# Building a binder around a helical phenylalanine

A phenylalanine on a helix of the target is the residue this binder crowds around most closely. It is large, flat and greasy, and two helices of the binder reach it at once. Most of the questions below come down to which side chains sit well on it and on the oily, partly charged surface nearby.

The target is an SRPBCC family protein from Bacteria, possibly one domain of a longer chain. The binder is a 74-residue minibinder. Everything said here about structure and binding is calculated, not measured at the bench.

Target sequence: MIKNIRNYYKNTKVALDNNEFSYCTFEKCVLEFSGTGPVALTNCTFDKVTWTFSGPAENTLKFMKAMYHGMGEGGRQVIEKTFEEIKANNQESNAE

Starting binder sequence: SSEDLESLYKFFLKVMAFIANGGEGGLTEEDLREMLEFYKKHPEVKKQFVEMLRSMSPELGKKYEEELEKVENS

Backbone model:
């Protein structure tokens, strides 16, 4: 991972994958996540930023959208179940 | 159709993993065999998944069909 310490980004597009950002400031930036590598953001400041997806991350979201709209009630239920699992957070980690 | 919904959800998750791996793995022979059995009952789902994959990337759609064919012909 590339380390970025105390950097200032303004009016630019920043690819997040394979980067660690510590104590960085992002002003009026487009922050892009592709899902191709790890990302770490620690003690960063964000002002007027837009988050966007690309690559495998974008393809995953496109597939979910197509599932929701293109597979009838079953597809909608599958996507709703996916978000229920996300909301459950630690359902499988109950100390049992 | 609660059993069908559980199957659809399972296969949806498997196809998402296939997509995340760029069409290079994430589907076992057992996964594909189970999908093929489900697609016999619901050929519309197979068609829809293949079309969705192809619209995203012709290569993903082609790879998915090839994986299914390998198991079907084995």

The phenylalanine is the target's F63. In the starting model, the binder's F12, V15, M16 and I19 approach it from helix 1, while F49, M52 and M56 approach it from helix 3. Further along the target lie M67, M71, G74, Q77 and V78, met mainly by the binder's L5, L8 and Y9. The binder's E6 forms a salt bridge with the target's K81.

Each trial changes the parent sequence, meaning the best design so far. A mutation is carried forward only if the prediction improves.

## 1. Y9H and A20Y

What happens when helix 1 swaps its tyrosine at 9 for histidine and, in the same trial, its small alanine at 20 for tyrosine? The modelled interface deteriorates, so the parent sequence stands. In the parent, Y9 lies against the target's V78 and K81, and A20 only grazes P56. Neither new side chain is placed with confidence, so the contacts can't say which mutation does the harm. One possible factor is that histidine is smaller and more polar than tyrosine, a weaker match for V78.

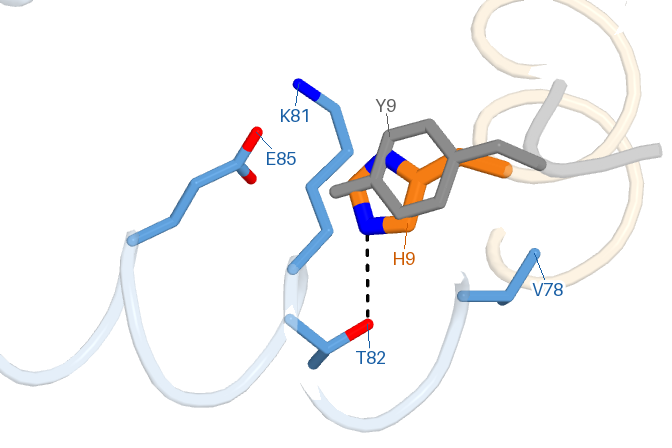
Close-up of Y9H, with the old side chain in gray, the new one in orange and the target's V78, K81, T82 and E85 in blue. Each close-up shows one of several predicted models, with close polar atoms joined by dashes; some don't hold up in repeat predictions, and the text doesn't count them.

## 2. G22Q

Can a loop glycine that makes no steady contact do more as glutamine? With G22Q the modelled interface improves, and the mutation joins the parent sequence. Q22 now rests against the target's P56, at the edge of the site. Elsewhere, the binder's M16 loses its contact with F63, so the change is not all gain. Glycine has no side chain to offer, and the likely benefit is simply that glutamine supplies one that can reach P56.

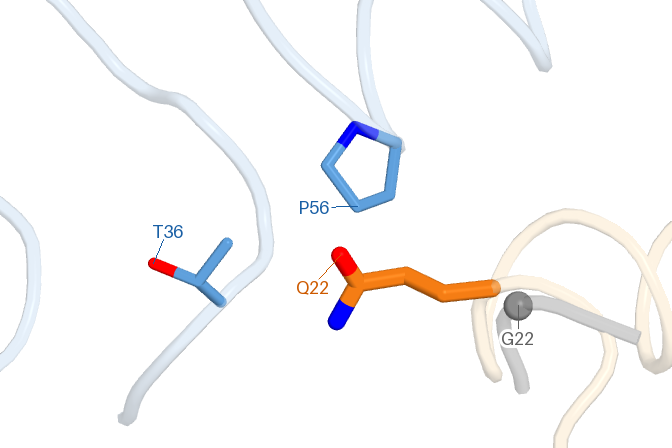
Close-up of G22Q beside the target's T36 and P56.

## 3. M56V

Would a shorter, branched side chain serve as well as methionine at position 56 on helix 3? It serves better: the modelled interface improves, and V56 is carried forward. Before and after, the residue touches the same target trio, N59, K62 and F63, although the binder's F49 gives up its contact with F63. The contacts therefore don't account for the gain. A plausible reason is that valine stays greasy while being less floppy than methionine, so it gives up less freedom on binding.

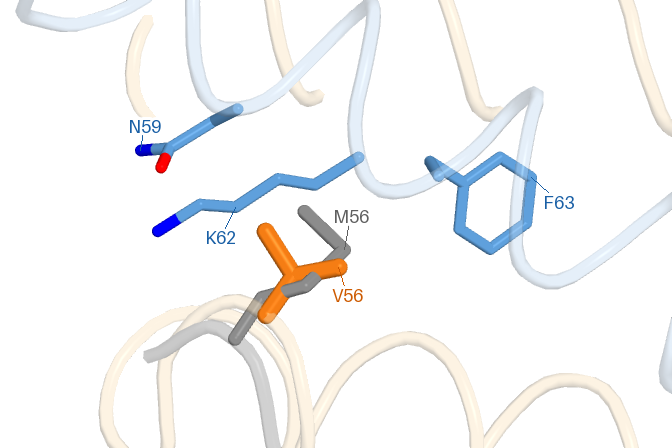
Close-up of M56V against the target's N59, K62 and F63.

## 4. V56S

If a small side chain suits position 56, does it also need to be greasy? Serine is a fair test, being small but polar. The modelled interface deteriorates with V56S, and valine stays. S56 makes a side-chain hydrogen bond to the backbone of the target's F63, but the packing on N59, K62 and F63 is gone. Y9's contact with the target's T82 also disappears. The hydrogen bond seems not to repay the lost greasy contact.

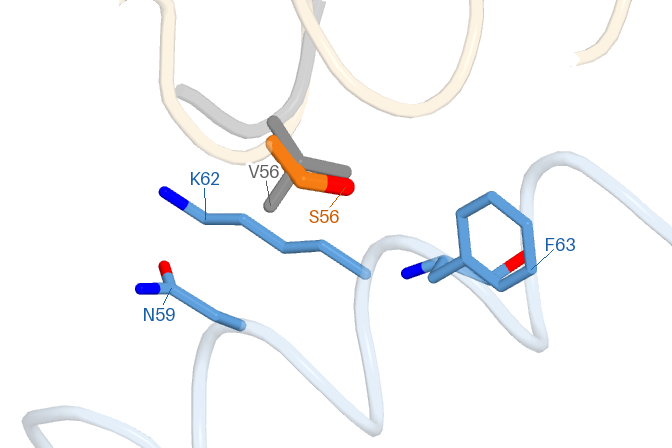
Close-up of V56S near the target's N59, K62 and F63.

## 5. L5Q and L8A

How much do the two leucines near the start of helix 1 matter? Here L5 becomes glutamine and L8 becomes alanine together. The modelled interface deteriorates sharply, and both leucines are kept. L5 had packed on the target's G74 and Q77, and Q5 does little more than brush them. L8 had covered M67, G74 and V78, while A8 holds no steady contact at all. Losing greasy surface at both places probably explains the drop, though the pair can't be split into separate shares.

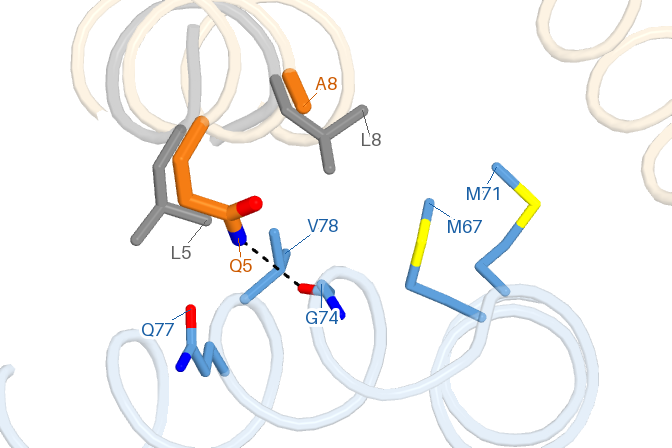
Close-up of L5Q and L8A with the target's M67, M71, G74, Q77 and V78.

## 6. L5W and L8F

What if the same two leucines are made bigger, as tryptophan at 5 and phenylalanine at 8? The modelled interface deteriorates, and the parent sequence is unchanged. Contacts shift rather than vanish: W5 touches the target's Q77 and K81 but leaves G74, and F8 meets M67, M71 and V78 but also leaves G74. Both leucines had been packing on that glycine. Bulky rings may simply fit less well beside it, but the two mutations are again tested only as a pair.

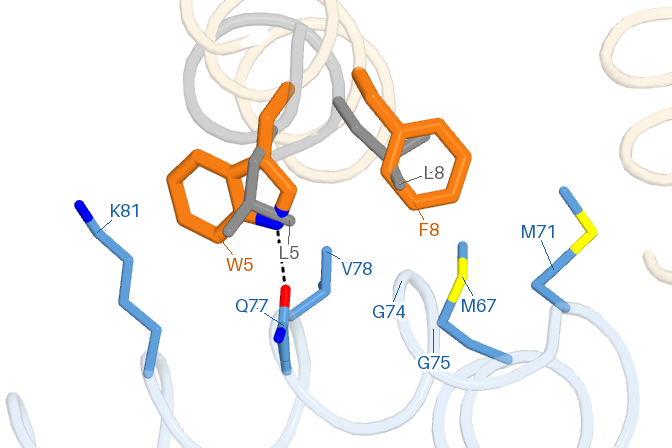
Close-up of L5W and L8F with the target's M67, M71, G74, G75, Q77, V78 and K81.

## 7. V56I

Does one more carbon at position 56 help? Isoleucine is branched like valine and slightly larger. The modelled interface holds level, so V56 stays in the parent sequence. I56 touches the same target residues, N59, K62 and F63. With both side chains greasy and similar in shape, the site appears to have little preference between them.

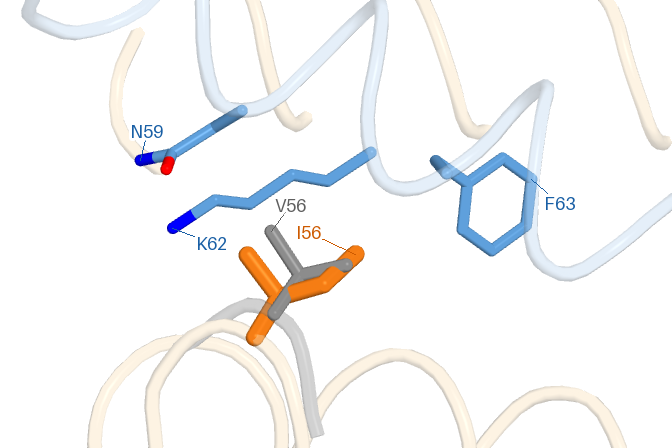
Close-up of V56I against the target's N59, K62 and F63.

## 8. M16L and A20G

What do two changes on one helix do together, with methionine 16 becoming leucine and alanine 20 becoming glycine? The modelled interface improves, and both mutations enter the parent sequence. M16 had packed on the target's M64, whereas L16 packs on F63. G20 keeps only a faint touch on P56 and loses the one on T60. On helix 3, the binder's Q48 gains packing on G70, while Y9 drops T82. Leucine's compact greasy shape may suit F63, but no trial separates it from the glycine.

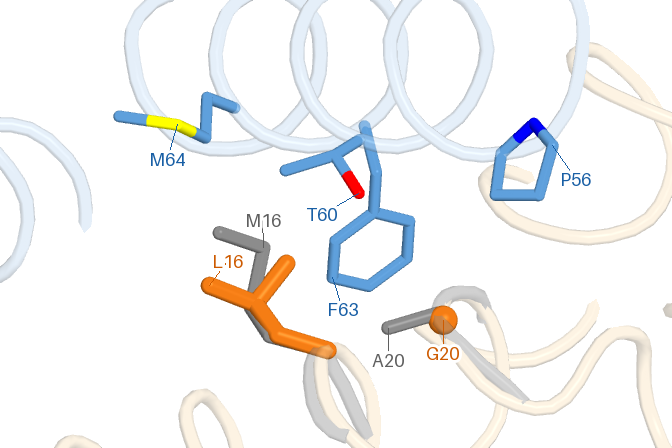
Close-up of M16L and A20G near the target's P56, T60, F63 and M64.

## 9. Q22F

Since position 22 can reach a proline, would an aromatic ring do better there than glutamine? It does not: the modelled interface deteriorates, and Q22 remains. F22 still packs on the target's P56, so the local contact survives. The losses lie further off, where L5 lets go of G74, L8 lets go of M67, and Q48 loses its side-chain hydrogen bond to the backbone of G70. A large greasy ring at the edge of the site may also stay partly exposed to water, which is unfavorable.

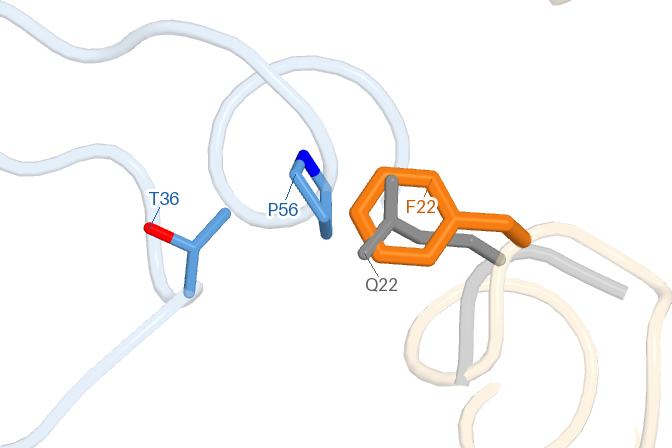
Close-up of Q22F beside the target's T36 and P56.

## 10. L5H and L60K

Can position 5 take a histidine, tried here alongside L60K on helix 4? The modelled interface deteriorates badly, and both leucines stay. H5 keeps the target's Q77 but loses G74. L60 had only grazed N59, and K60 has no steady contact. Some contacts appear, L16 with M64 and Q22 with T36, while Q48 loses both its packing on G70 and its hydrogen bond there. Swapping greasy side chains for polar or charged ones is the probable cause, with the blame undivided.

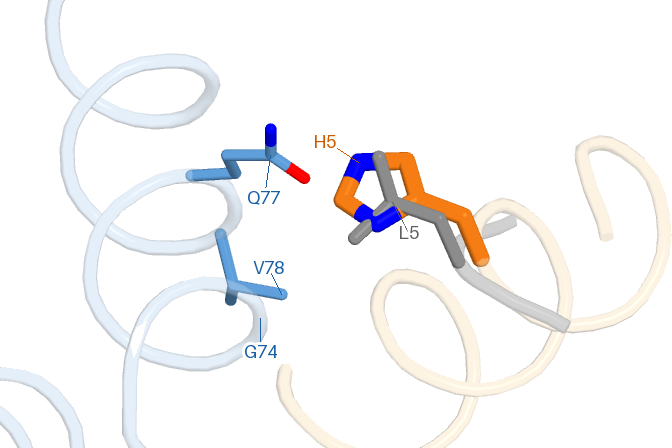
Close-up of L5H with the target's G74, Q77 and V78.

## 11. M52V

Valine works at position 56, so does it also work one turn earlier, at 52? The modelled interface deteriorates markedly, and M52 is retained. V52 still touches the same target residues as methionine did, F63, A66, M67 and M71. Around it, L5 loses G74, L8 loses M67 and V45 loses M71, though Y9 gains T82 and F49 gains F63. Valine is shorter than methionine and probably fills this central spot less fully.

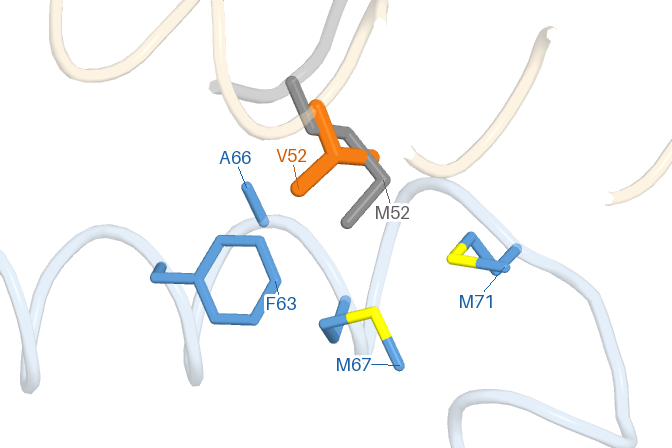
Close-up of M52V among the target's F63, A66, M67 and M71.

## 12. Y9F

What is the hydroxyl group of Y9 worth? Phenylalanine keeps the ring and removes only that group. The modelled interface deteriorates, and tyrosine stays. The listed contacts are identical, V78 and K81 on the target, so they don't explain the result. The one chemical difference is the polar hydroxyl, which may be useful near charged K81.

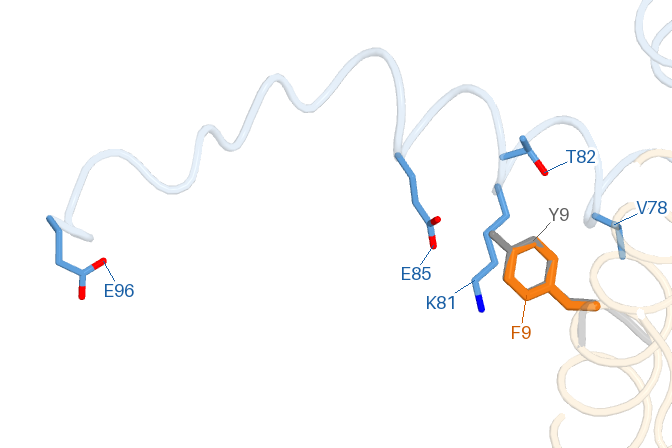
Close-up of Y9F with the target's V78, K81, T82, E85 and E96.

## 13. Q48R

Can arginine stand in for glutamine at position 48 on helix 3? The prediction barely moves, and the modelled interface is about as good as before, so Q48 is kept. Both side chains hydrogen-bond to the backbone of the target's G70 and pack on M71; only the packing on G70 is lost. Arginine is longer and charged, but it is still polar enough to keep the hydrogen bond.

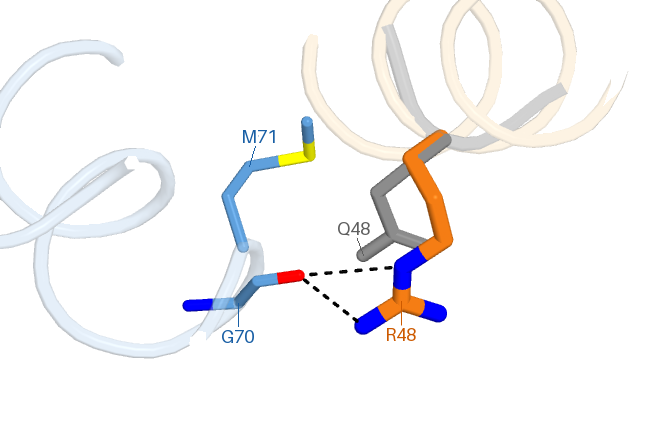
Close-up of Q48R near the target's G70 and M71.

## 14. Q48K and M52I

How does helix 3 respond when Q48 becomes lysine and M52 becomes isoleucine together? The modelled interface deteriorates, and neither mutation is adopted. K48 keeps M71 but loses both its packing and its hydrogen bond at G70. I52 holds F63, A66 and M71 but no longer touches M67, and L5 loses G74. Isoleucine, branched and less extended than methionine, may cover the target's helix less well, but this trial alone can't assign the cost.

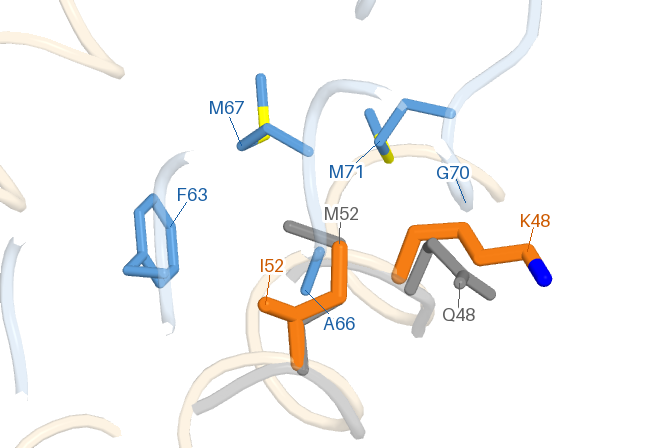
Close-up of Q48K and M52I with the target's F63, A66, M67, G70 and M71.

## 15. L16P

What does a proline do at position 16, within helix 1? The modelled interface deteriorates severely, and L16 stays. Leucine packs on the target's F63, while the proline is not placed with any confidence. Proline lacks the backbone hydrogen that helices use and tends to break them. The harm therefore probably reaches beyond one side chain, since helix 1 carries so much of the interface.

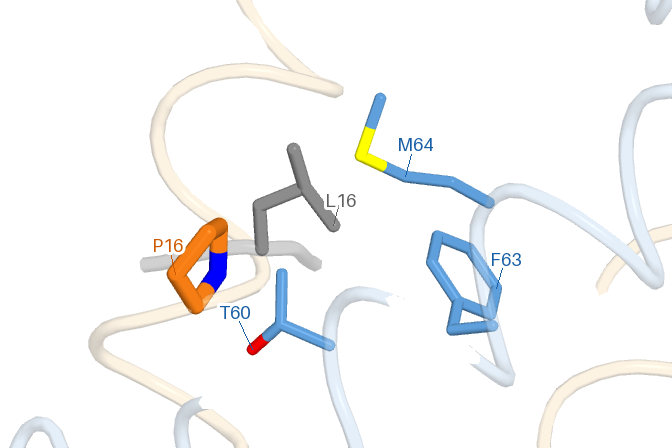
Close-up of L16P near the target's T60, F63 and M64.

## 16. I19V

Is a slightly smaller greasy residue enough at position 19? With I19V the modelled interface deteriorates, and isoleucine is kept. V19 still packs on the target's N59 and F63. The surroundings shift both ways: L8 gains M71 and L16 gains T60 and M64, while F12 loses M64 and Q48 loses its packing and hydrogen bond at G70. Valine is one carbon smaller, so it may fill the space beside F63 less completely.

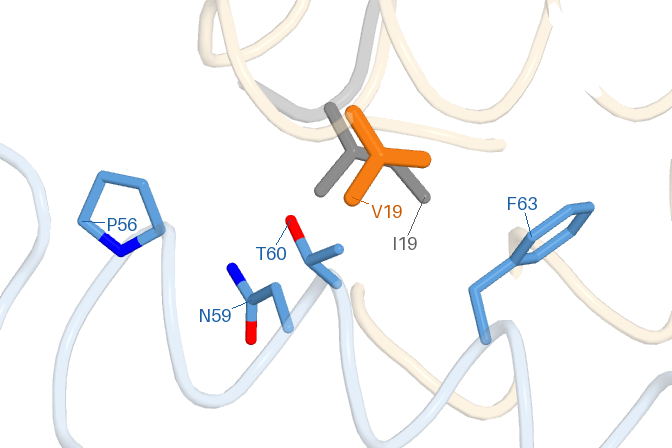
Close-up of I19V with the target's P56, N59, T60 and F63.

## 17. V45G

Does the valine at position 45 on helix 3 earn its place, or would glycine do? The modelled interface deteriorates, and V45 stays. Valine packs on the target's M71, and G45 has no steady contact. L8 also loses M67, although F49 gains F63. The simplest reading is that a greasy contact disappears with the side chain; glycine also tends to loosen helices.

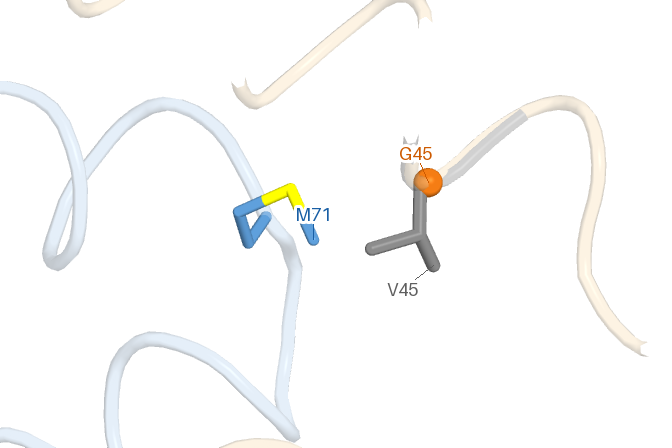
Close-up of V45G beside the target's M71.

## 18. Q48K

What does lysine do at position 48 when nothing else changes? The modelled interface stays about the same, and the parent sequence keeps glutamine. K48 packs on the target's M71 but loses its contacts with G70, including the hydrogen bond. That bond therefore seems to count for little in the prediction. It also suggests that M52I was the costlier half of the earlier pair.

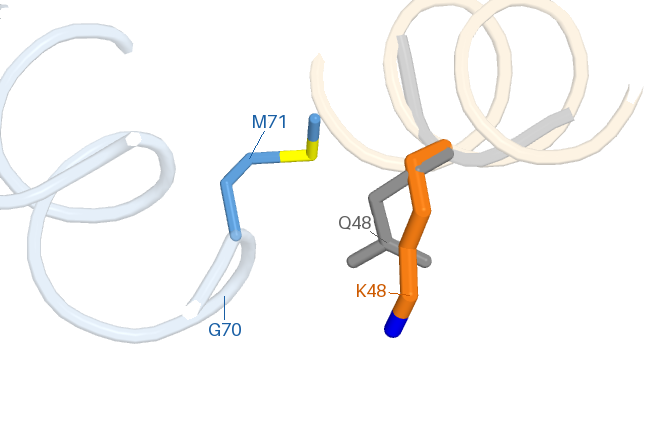
Close-up of Q48K near the target's G70 and M71.

## The final design

The best design carries G22Q, M56V, M16L and A20G, and its modelled interface is far better than the starting one.

Final binder sequence: SSEDLESLYKFFLKVLAFIGNQGEGGLTEEDLREMLEFYKKHPEVKKQFVEMLRSVSPELGKKYEEELEKVENS

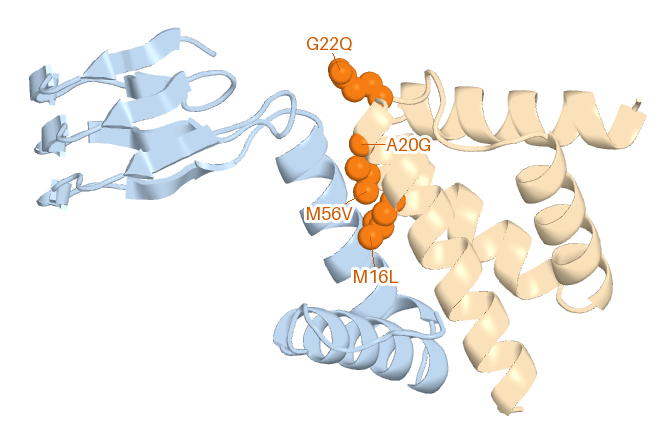
The whole final complex, with the target in pale blue, the binder in pale orange and the side chains that differ from the start as orange spheres.

## What this target wants from a binder

The predictions favor a greasy, well-fitted surface around the target's F63, continuing along M67 and M71. Binder position 56 wants a small, branched, greasy side chain: valine and isoleucine do equally well, and serine does worse. Position 52 wants methionine, since valine is much worse and isoleucine looks poorer too. Isoleucine suits 19 better than valine, and valine suits 45 better than glycine. At 16, leucine came in alongside A20G, so its own share is uncertain, but proline is clearly to be avoided.

Near the target's G74, Q77 and V78, leucines at 5 and 8 are favored over every replacement tried, whether polar, smaller or bulkier. Those changes always came in company, so the cost of each is unknown. Tyrosine at 9 is preferred to phenylalanine, which argues for keeping its hydroxyl near K81.

At the edges, polar side chains do well. Glutamine at 22 beats both glycine and phenylalanine against P56, and position 48 accepts glutamine, arginine or lysine about equally. The binder's E6, F12, V15, F49 and L53 also touch the target in the final model, but none was varied, so keeping them is a cautious choice and not a tested one.